# Side-chain changes in a minibinder against a Roadblock/LC7 protein

The target was a Roadblock/LC7 domain-containing protein from Aquificaceae.

Target sequence: MDMISYRLKEQELEEITKRLQEYKNSLLLDLVVLMDDGGRLVSFAPYVDSYKPIAQRVALVGAAVVGAVDQLEHVISSKKSMFFSGQEKNMYVHMLSHKFMLASVFNHKVPLGSVKLFKEKLSRELTTLLENALARGESRVVRFEDLAL

Starting binder sequence: SNLLEIIEKIEEYMGKGKKYKTKEEVLKKGKEVFDKMVKDGFSNRSLEVLLSMIKLKIIELEN

All structures and effects on binding described here were predicted by computation, and none was measured.

## Round 1: N44D + L51M

In the starting binder, the first template, Asn44 hydrogen-bonded to the target's Val142 backbone, and Leu51 lay against target Phe144, Asp146 and Leu147. Predicted affinity decreased. Asp44 lost the hydrogen bond, plausibly because a carboxylate cannot donate one, while Met51 gave up Asp146. Either loss could have been responsible.

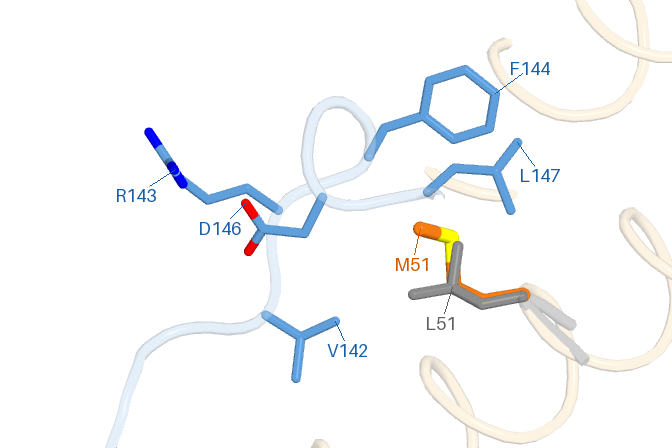
L51M beside target Val142, Phe144, Asp146 and Leu147, with the old side chain gray, the new one orange and target residues blue. The close-ups each come from a single predicted structure, whose polar contacts are dashed; the text goes by what most predictions agree on, which may be fewer bonds.

## Round 2: F34Y + I54L

Phe34, in the binder's second helix, rested on target Val142, Arg143 and Phe144; Ile54, in the third, touched target Leu147. The pair increased predicted affinity and became the template. Tyr34 kept the ring's contacts and added a hydrogen bond to the Val142 backbone, while Leu54 also reached Phe144. Both probably helped secure the target's C-terminal stretch.

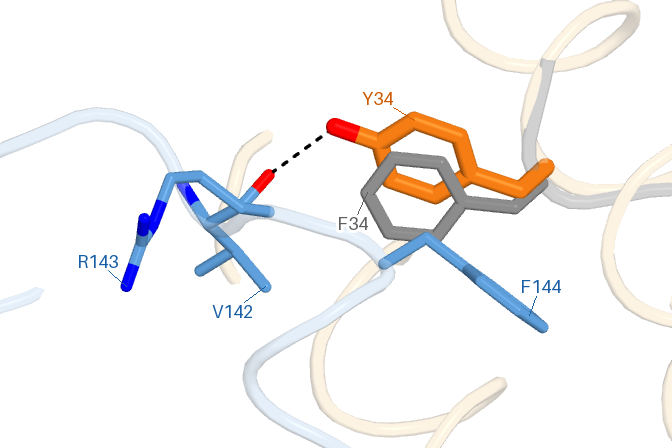
F34Y with target Val142, Arg143 and Phe144.

## Round 3: N2G + L27Q + K31F

Binder Asn2 grazed target Gln71, Leu27 grazed target Phe144 and Leu147, and Lys31 leaned on Phe144. Predicted affinity decreased sharply. Gly2 had no lasting target contact, but Gln27 and Phe31 touched the same partners as their predecessors, so the contacts did little to explain the drop.

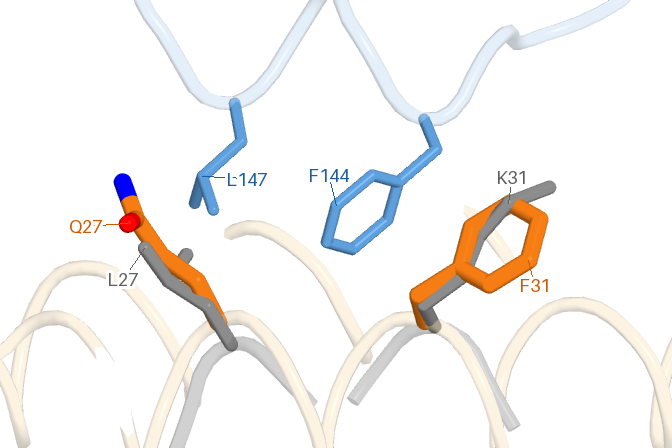
K31F and L27Q near target Phe144 and Leu147.

## Round 4: L3M + G30V + K31F

Leu3, in the binder's first helix, covered target Ala63 and Ala64, while Gly30 skimmed target Phe144 and Lys31 lay against it. A large decrease in predicted affinity followed, and the complex could not be modelled reliably. Valine may have crowded a space suited to glycine, although the recurring K31F was also suspect.

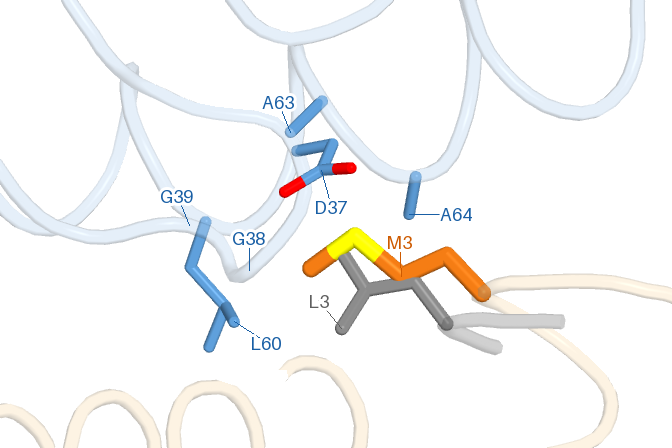
L3M near target Leu60, Ala63 and Ala64.

## Round 5: L3V + R45E

These changes replaced Leu3, over target Ala63 and Ala64, and Arg45, which hydrogen-bonded to the target's Asp37 backbone. Predicted affinity was essentially unchanged, and the template stayed. The shorter Val3 reached only Ala64, and Glu45 traded the hydrogen bond for a negative charge near Asp37. Neither original contact appeared essential.

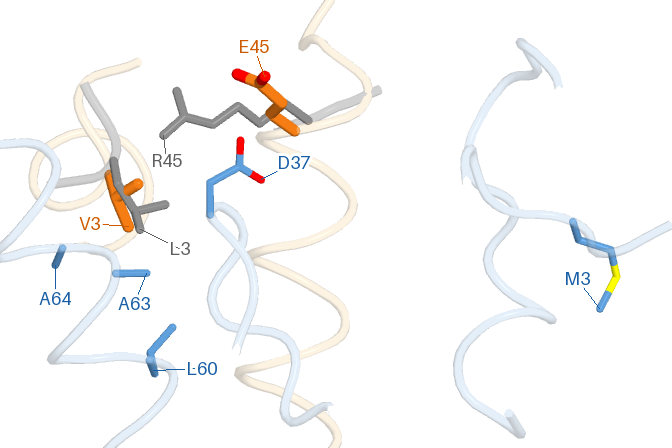
L3V and R45E with target Asp37, Ala63 and Ala64.

## Round 6: V49P + K55I + L56Y

Along the binder's third helix, Val49 touched target Gly38, Lys55 met target Leu147, and Leu56 lay on target Gln56 and Arg57. Predicted affinity held roughly level, so the template was retained. Pro49 largely withdrew from Gly38, Ile55 added Ala148, and Tyr56 hydrogen-bonded to Arg57. These gains may have offset losses, including binder Arg45's bond to target Asp37.

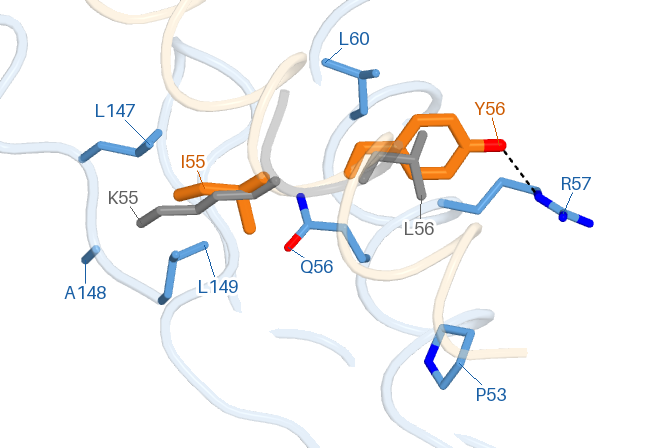
L56Y and K55I with target Gln56, Arg57, Leu147 and Ala148.

## Round 7: K55R + N63R

Lys55 contacted target Leu147, and the binder's terminal Asn63 contacted target Pro53. With both changes, predicted affinity increased, giving a new template. Arg63 still touched Pro53, whereas Arg55 added hydrogen bonds to the backbone of Asp146 and Leu147. Its guanidinium group, well suited to backbone carbonyls, was the likelier source of the gain despite lying near the target's positive Arg40.

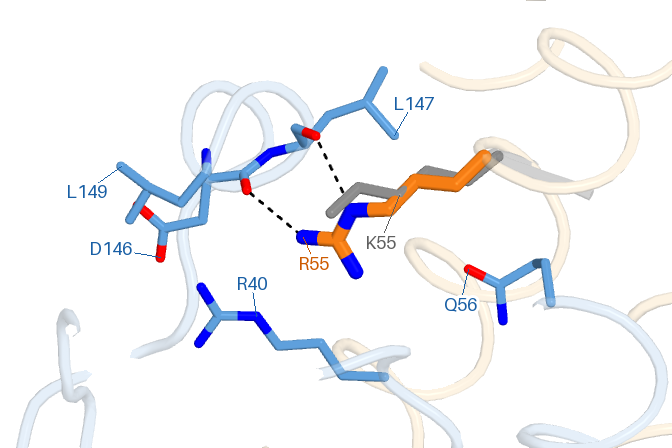
K55R with target Arg40, Asp146 and Leu147.

## Round 8: G30N + R55Y + L56P

Gly30 lay at the edge of target Phe144, Arg55 bonded to the backbone of target Asp146 and Leu147, and Leu56 met target Gln56 and Arg57. Predicted affinity decreased steeply, with no dependable placement of the binder. Proline could have distorted the third helix, but removing the arginine or enlarging position 30 might also have sufficed.

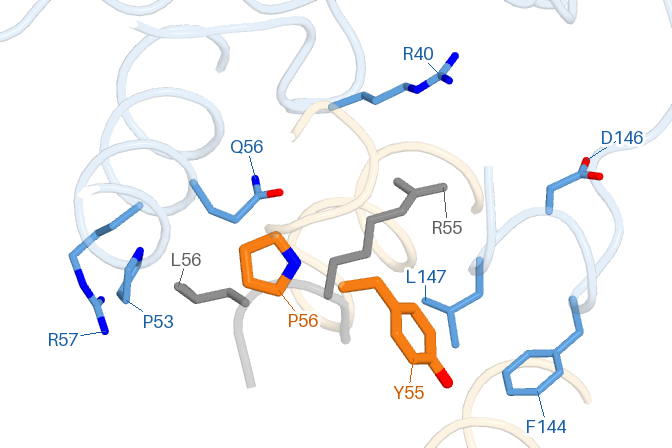
R55Y and L56P, laid onto the earlier design's pose, near target Gln56, Arg57, Asp146 and Leu147.

## Round 9: L27Q + L51N + R55K

Leu27 brushed target Phe144 and Leu147, Leu51 sat among target Val142, Phe144, Asp146 and Leu147, and Arg55 held the backbone of the last two. The combination greatly decreased predicted affinity and left the binding arrangement uncertain. Polar amides presumably suited this largely hydrophobic patch poorly, and lysine may not have reproduced arginine's hydrogen bonds.

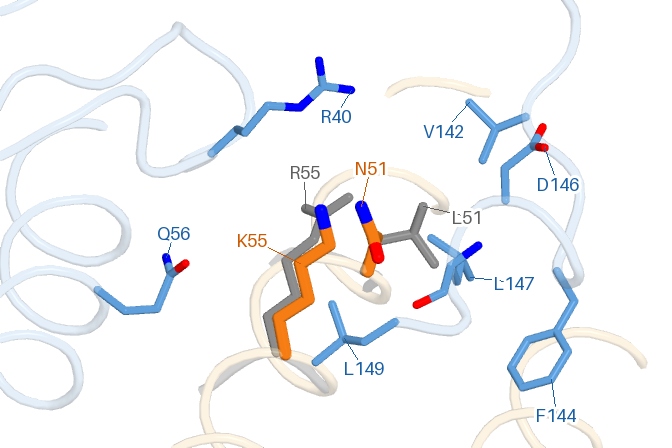
R55K and L51N near target Val142, Phe144, Asp146 and Leu147.

## Round 10: L3Y + L51V

Leu3 rested on target Ala63 and Ala64, and Leu51 spanned target Val142, Phe144, Asp146 and Leu147. There was a large decrease in predicted affinity. Tyr3 gained hydrogen bonds to the target's Gly38 and Gly39 backbone, but binder Leu4 and Ile7 lost their contacts, suggesting that the ring displaced the first helix. Val51, apparently too short, retained only Leu147.

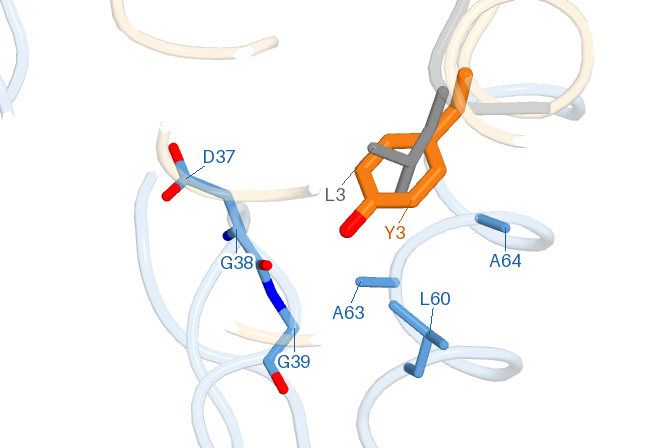
L3Y with target Gly38, Gly39, Ala63 and Ala64.

## Round 11: G30R + L51E

Gly30 and Leu51 both bordered target Phe144, the glycine faintly and the leucine as part of its broad contact. Predicted affinity decreased heavily, and no trustworthy complex emerged. Glutamate would have placed a charge among hydrophobic groups and near target Asp146, while arginine may not have fitted at position 30.

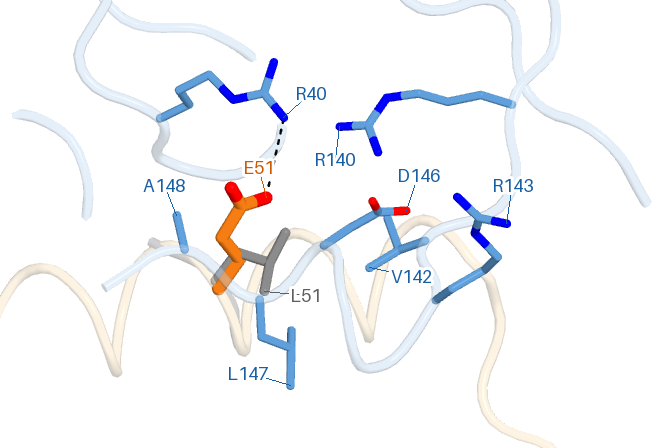
L51E near target Val142, Asp146 and Leu147.

## Round 12: L3E + G30F + E48D

Leu3 covered target Ala63 and Ala64, Gly30 skimmed target Phe144, and Glu48 touched target Met3 while lying near target Asp36. The decrease in predicted affinity was large, and the binder's position was unresolved. Every replacement of Gly30 so far had accompanied such a result, suggesting limited room there, though a charge against the alanines could also have contributed.

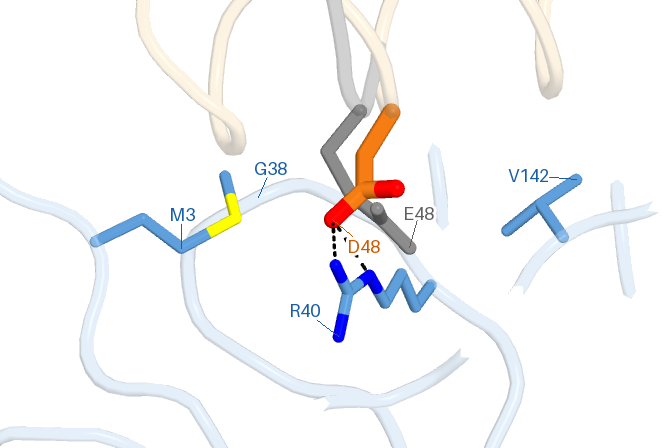
E48D near target Met3, Gly38, Arg40 and Val142.

## Round 13: N44Y + I59T + E60R

Asn44 hydrogen-bonded to the backbone of target Arg140 and Val142, Ile59 touched target Lys52, Pro53 and Gln56, and Glu60 formed a salt bridge with target Arg57. Predicted affinity decreased. Thr59 added a hydrogen bond to Gln56, but Tyr44 only rested against the loop that asparagine had bonded to, and Arg60 confronted Arg57 with a like charge. Those two effects probably outweighed the gain.

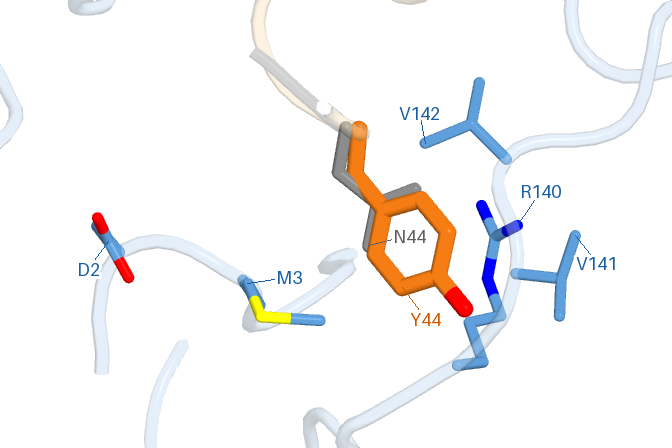
N44Y with target Met3, Arg140, Val141 and Val142.

## Round 14: L3I + R45Q + E60L

Leu3 lay on target Ala63 and Ala64, Arg45 touched target Met3 and bonded to the Asp37 backbone, and Glu60 paired with target Arg57. Predicted affinity increased, and this design became the template. Ile3 kept both alanines and Gln45 the hydrogen bond, while binder Leu60 gave up the salt bridge and scarcely met the target.

Elsewhere, binder Glu48 moved away from target Asp36 and onto Val142, and binder Ser52 reached target Leu60. A subtle reseating may explain the gain, but no single change could be credited.

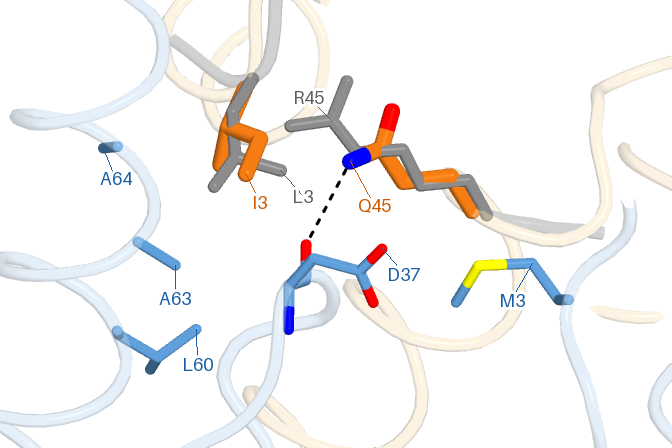
L3I and R45Q with target Met3, Asp37, Ala63 and Ala64.

## Round 15: Y34I + L54T

Tyr34 lay along target Val142, Arg143 and Phe144 and bonded to the Val142 backbone; Leu54 touched Phe144. The pair decreased predicted affinity. Ile34 retained only Phe144, whereas Thr54 contacted both Phe144 and Leu147. Losing tyrosine's reach and hydroxyl group seemed the likelier cause, although threonine also offered less hydrophobic surface.

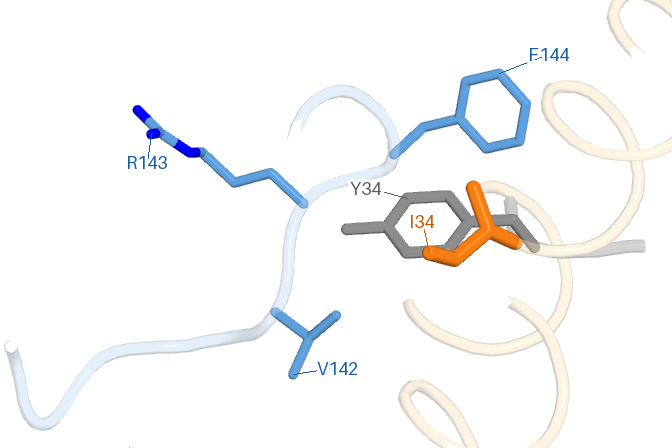
Y34I with target Val142, Arg143 and Phe144.

## Round 16: L27I + M53L + R55K

Leu27 grazed target Phe144 and Leu147, Met53 rested on target Leu60, and Arg55 bonded to the backbone of target Asp146 and Leu147. Conservative as these changes were, predicted affinity decreased greatly. Ile27 settled against Phe144 and Leu53 kept its partner, but Lys55 touched Leu147 without the hydrogen bonds. Positive charge alone appeared insufficient there.

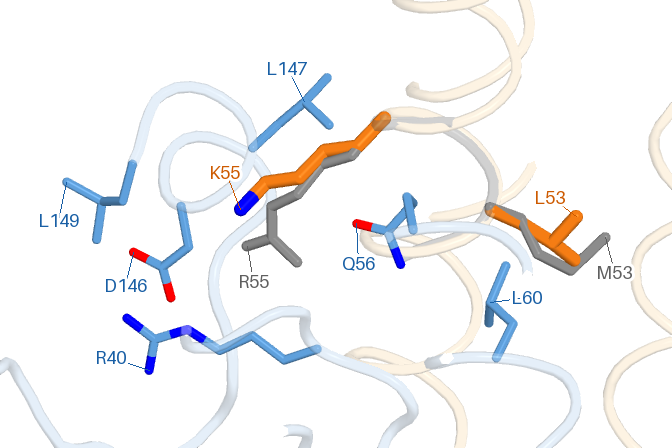
R55K and M53L with target Leu60, Asp146 and Leu147.

## Round 17: N44V + R55E

Both original residues bonded to the target's backbone, Asn44 at Arg140 and Val142, and Arg55 at Asp146 and Leu147. A steep decrease in predicted affinity resulted. Val44 made only nonpolar contacts. Glu55 formed a salt bridge with target Arg40 and bonded to the Ala148 backbone, yet these interactions apparently could not replace the original hydrogen bonds.

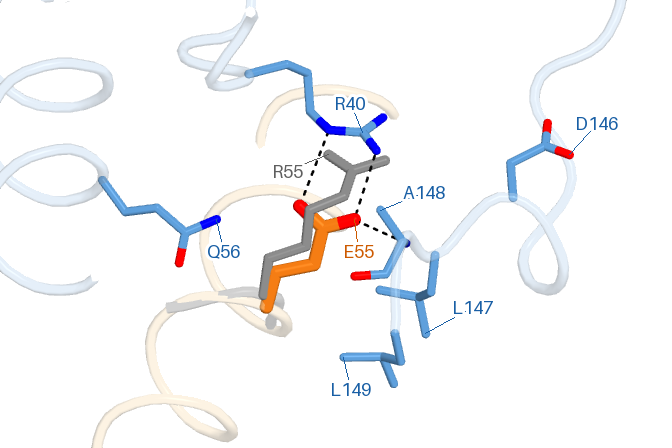
R55E with target Arg40, Asp146, Leu147 and Ala148.

## Round 18: L4F + L27E + R55I

Leu4 touched target Ala64, Leu27 brushed target Phe144 and Leu147, and Arg55 held the backbone of target Asp146 and Leu147. Predicted affinity decreased sharply. Phe4 extended to Ala68, Glu27 remained peripheral, and Ile55 contacted Gln56 and Leu147 without hydrogen bonding. Isoleucine had been tolerated in place of lysine in round 6, so the cost here may have come from losing arginine's bonds or from charging position 27.

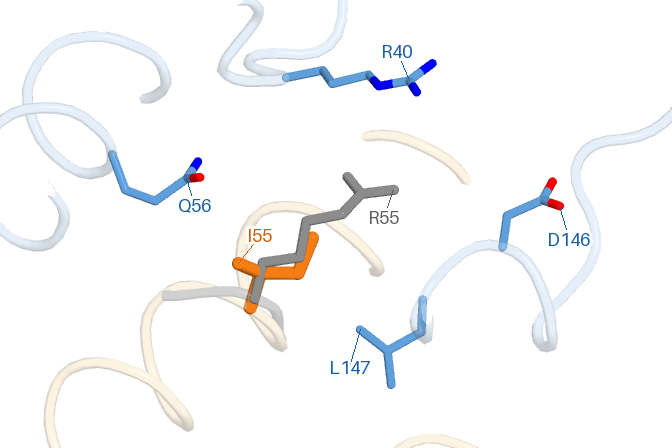
R55I with target Arg40, Gln56, Asp146 and Leu147.

## The final design and the target's preferences

The best design came from round 14 and carried L3I + F34Y + R45Q + I54L + K55R + E60L + N63R. Its interface was modelled with confidence, and its predicted affinity was far above that of the starting binder.

Final binder sequence: SNILEIIEKIEEYMGKGKKYKTKEEVLKKGKEVYDKMVKDGFSNQSLEVLLSMLRLKIILLER

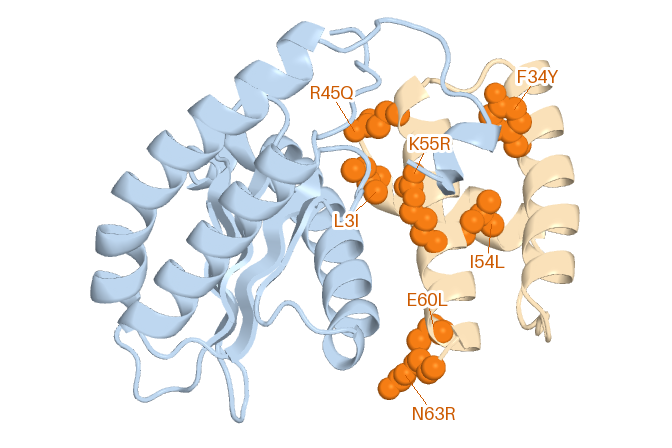
The final complex, with the target pale blue, the binder pale orange and side chains that differ from the start as orange spheres.

Because changes always came in groups, preferences at single positions remained inferences. The predictions favored a binder that covered the target's Val142, Phe144 and Leu147 while hydrogen-bonding to the surrounding backbone. Leucines at binder positions 51 and 54 supplied hydrophobic contact, and Tyr34, Asn44 and Arg55 supplied the bonds.

Elsewhere, the predictions favored a moderate aliphatic side chain at binder position 3 against target Ala63 and Ala64, with Gln45 and Ser52 bonding to the target's Asp37 to Arg40 loop. Binder Met53, Leu56 and Ile59 provided nonpolar cover for the target helix running from Lys52 to Leu60. A salt bridge to target Arg57 appeared dispensable.

The predictions disfavored designs that enlarged binder Gly30, placed phenylalanine at 31, or replaced Leu27, Asn44, Leu51 or Arg55. Tyrosine or glutamate at 3, proline at 56 and a positive charge facing target Arg57 also appeared only in designs with decreased predicted affinity.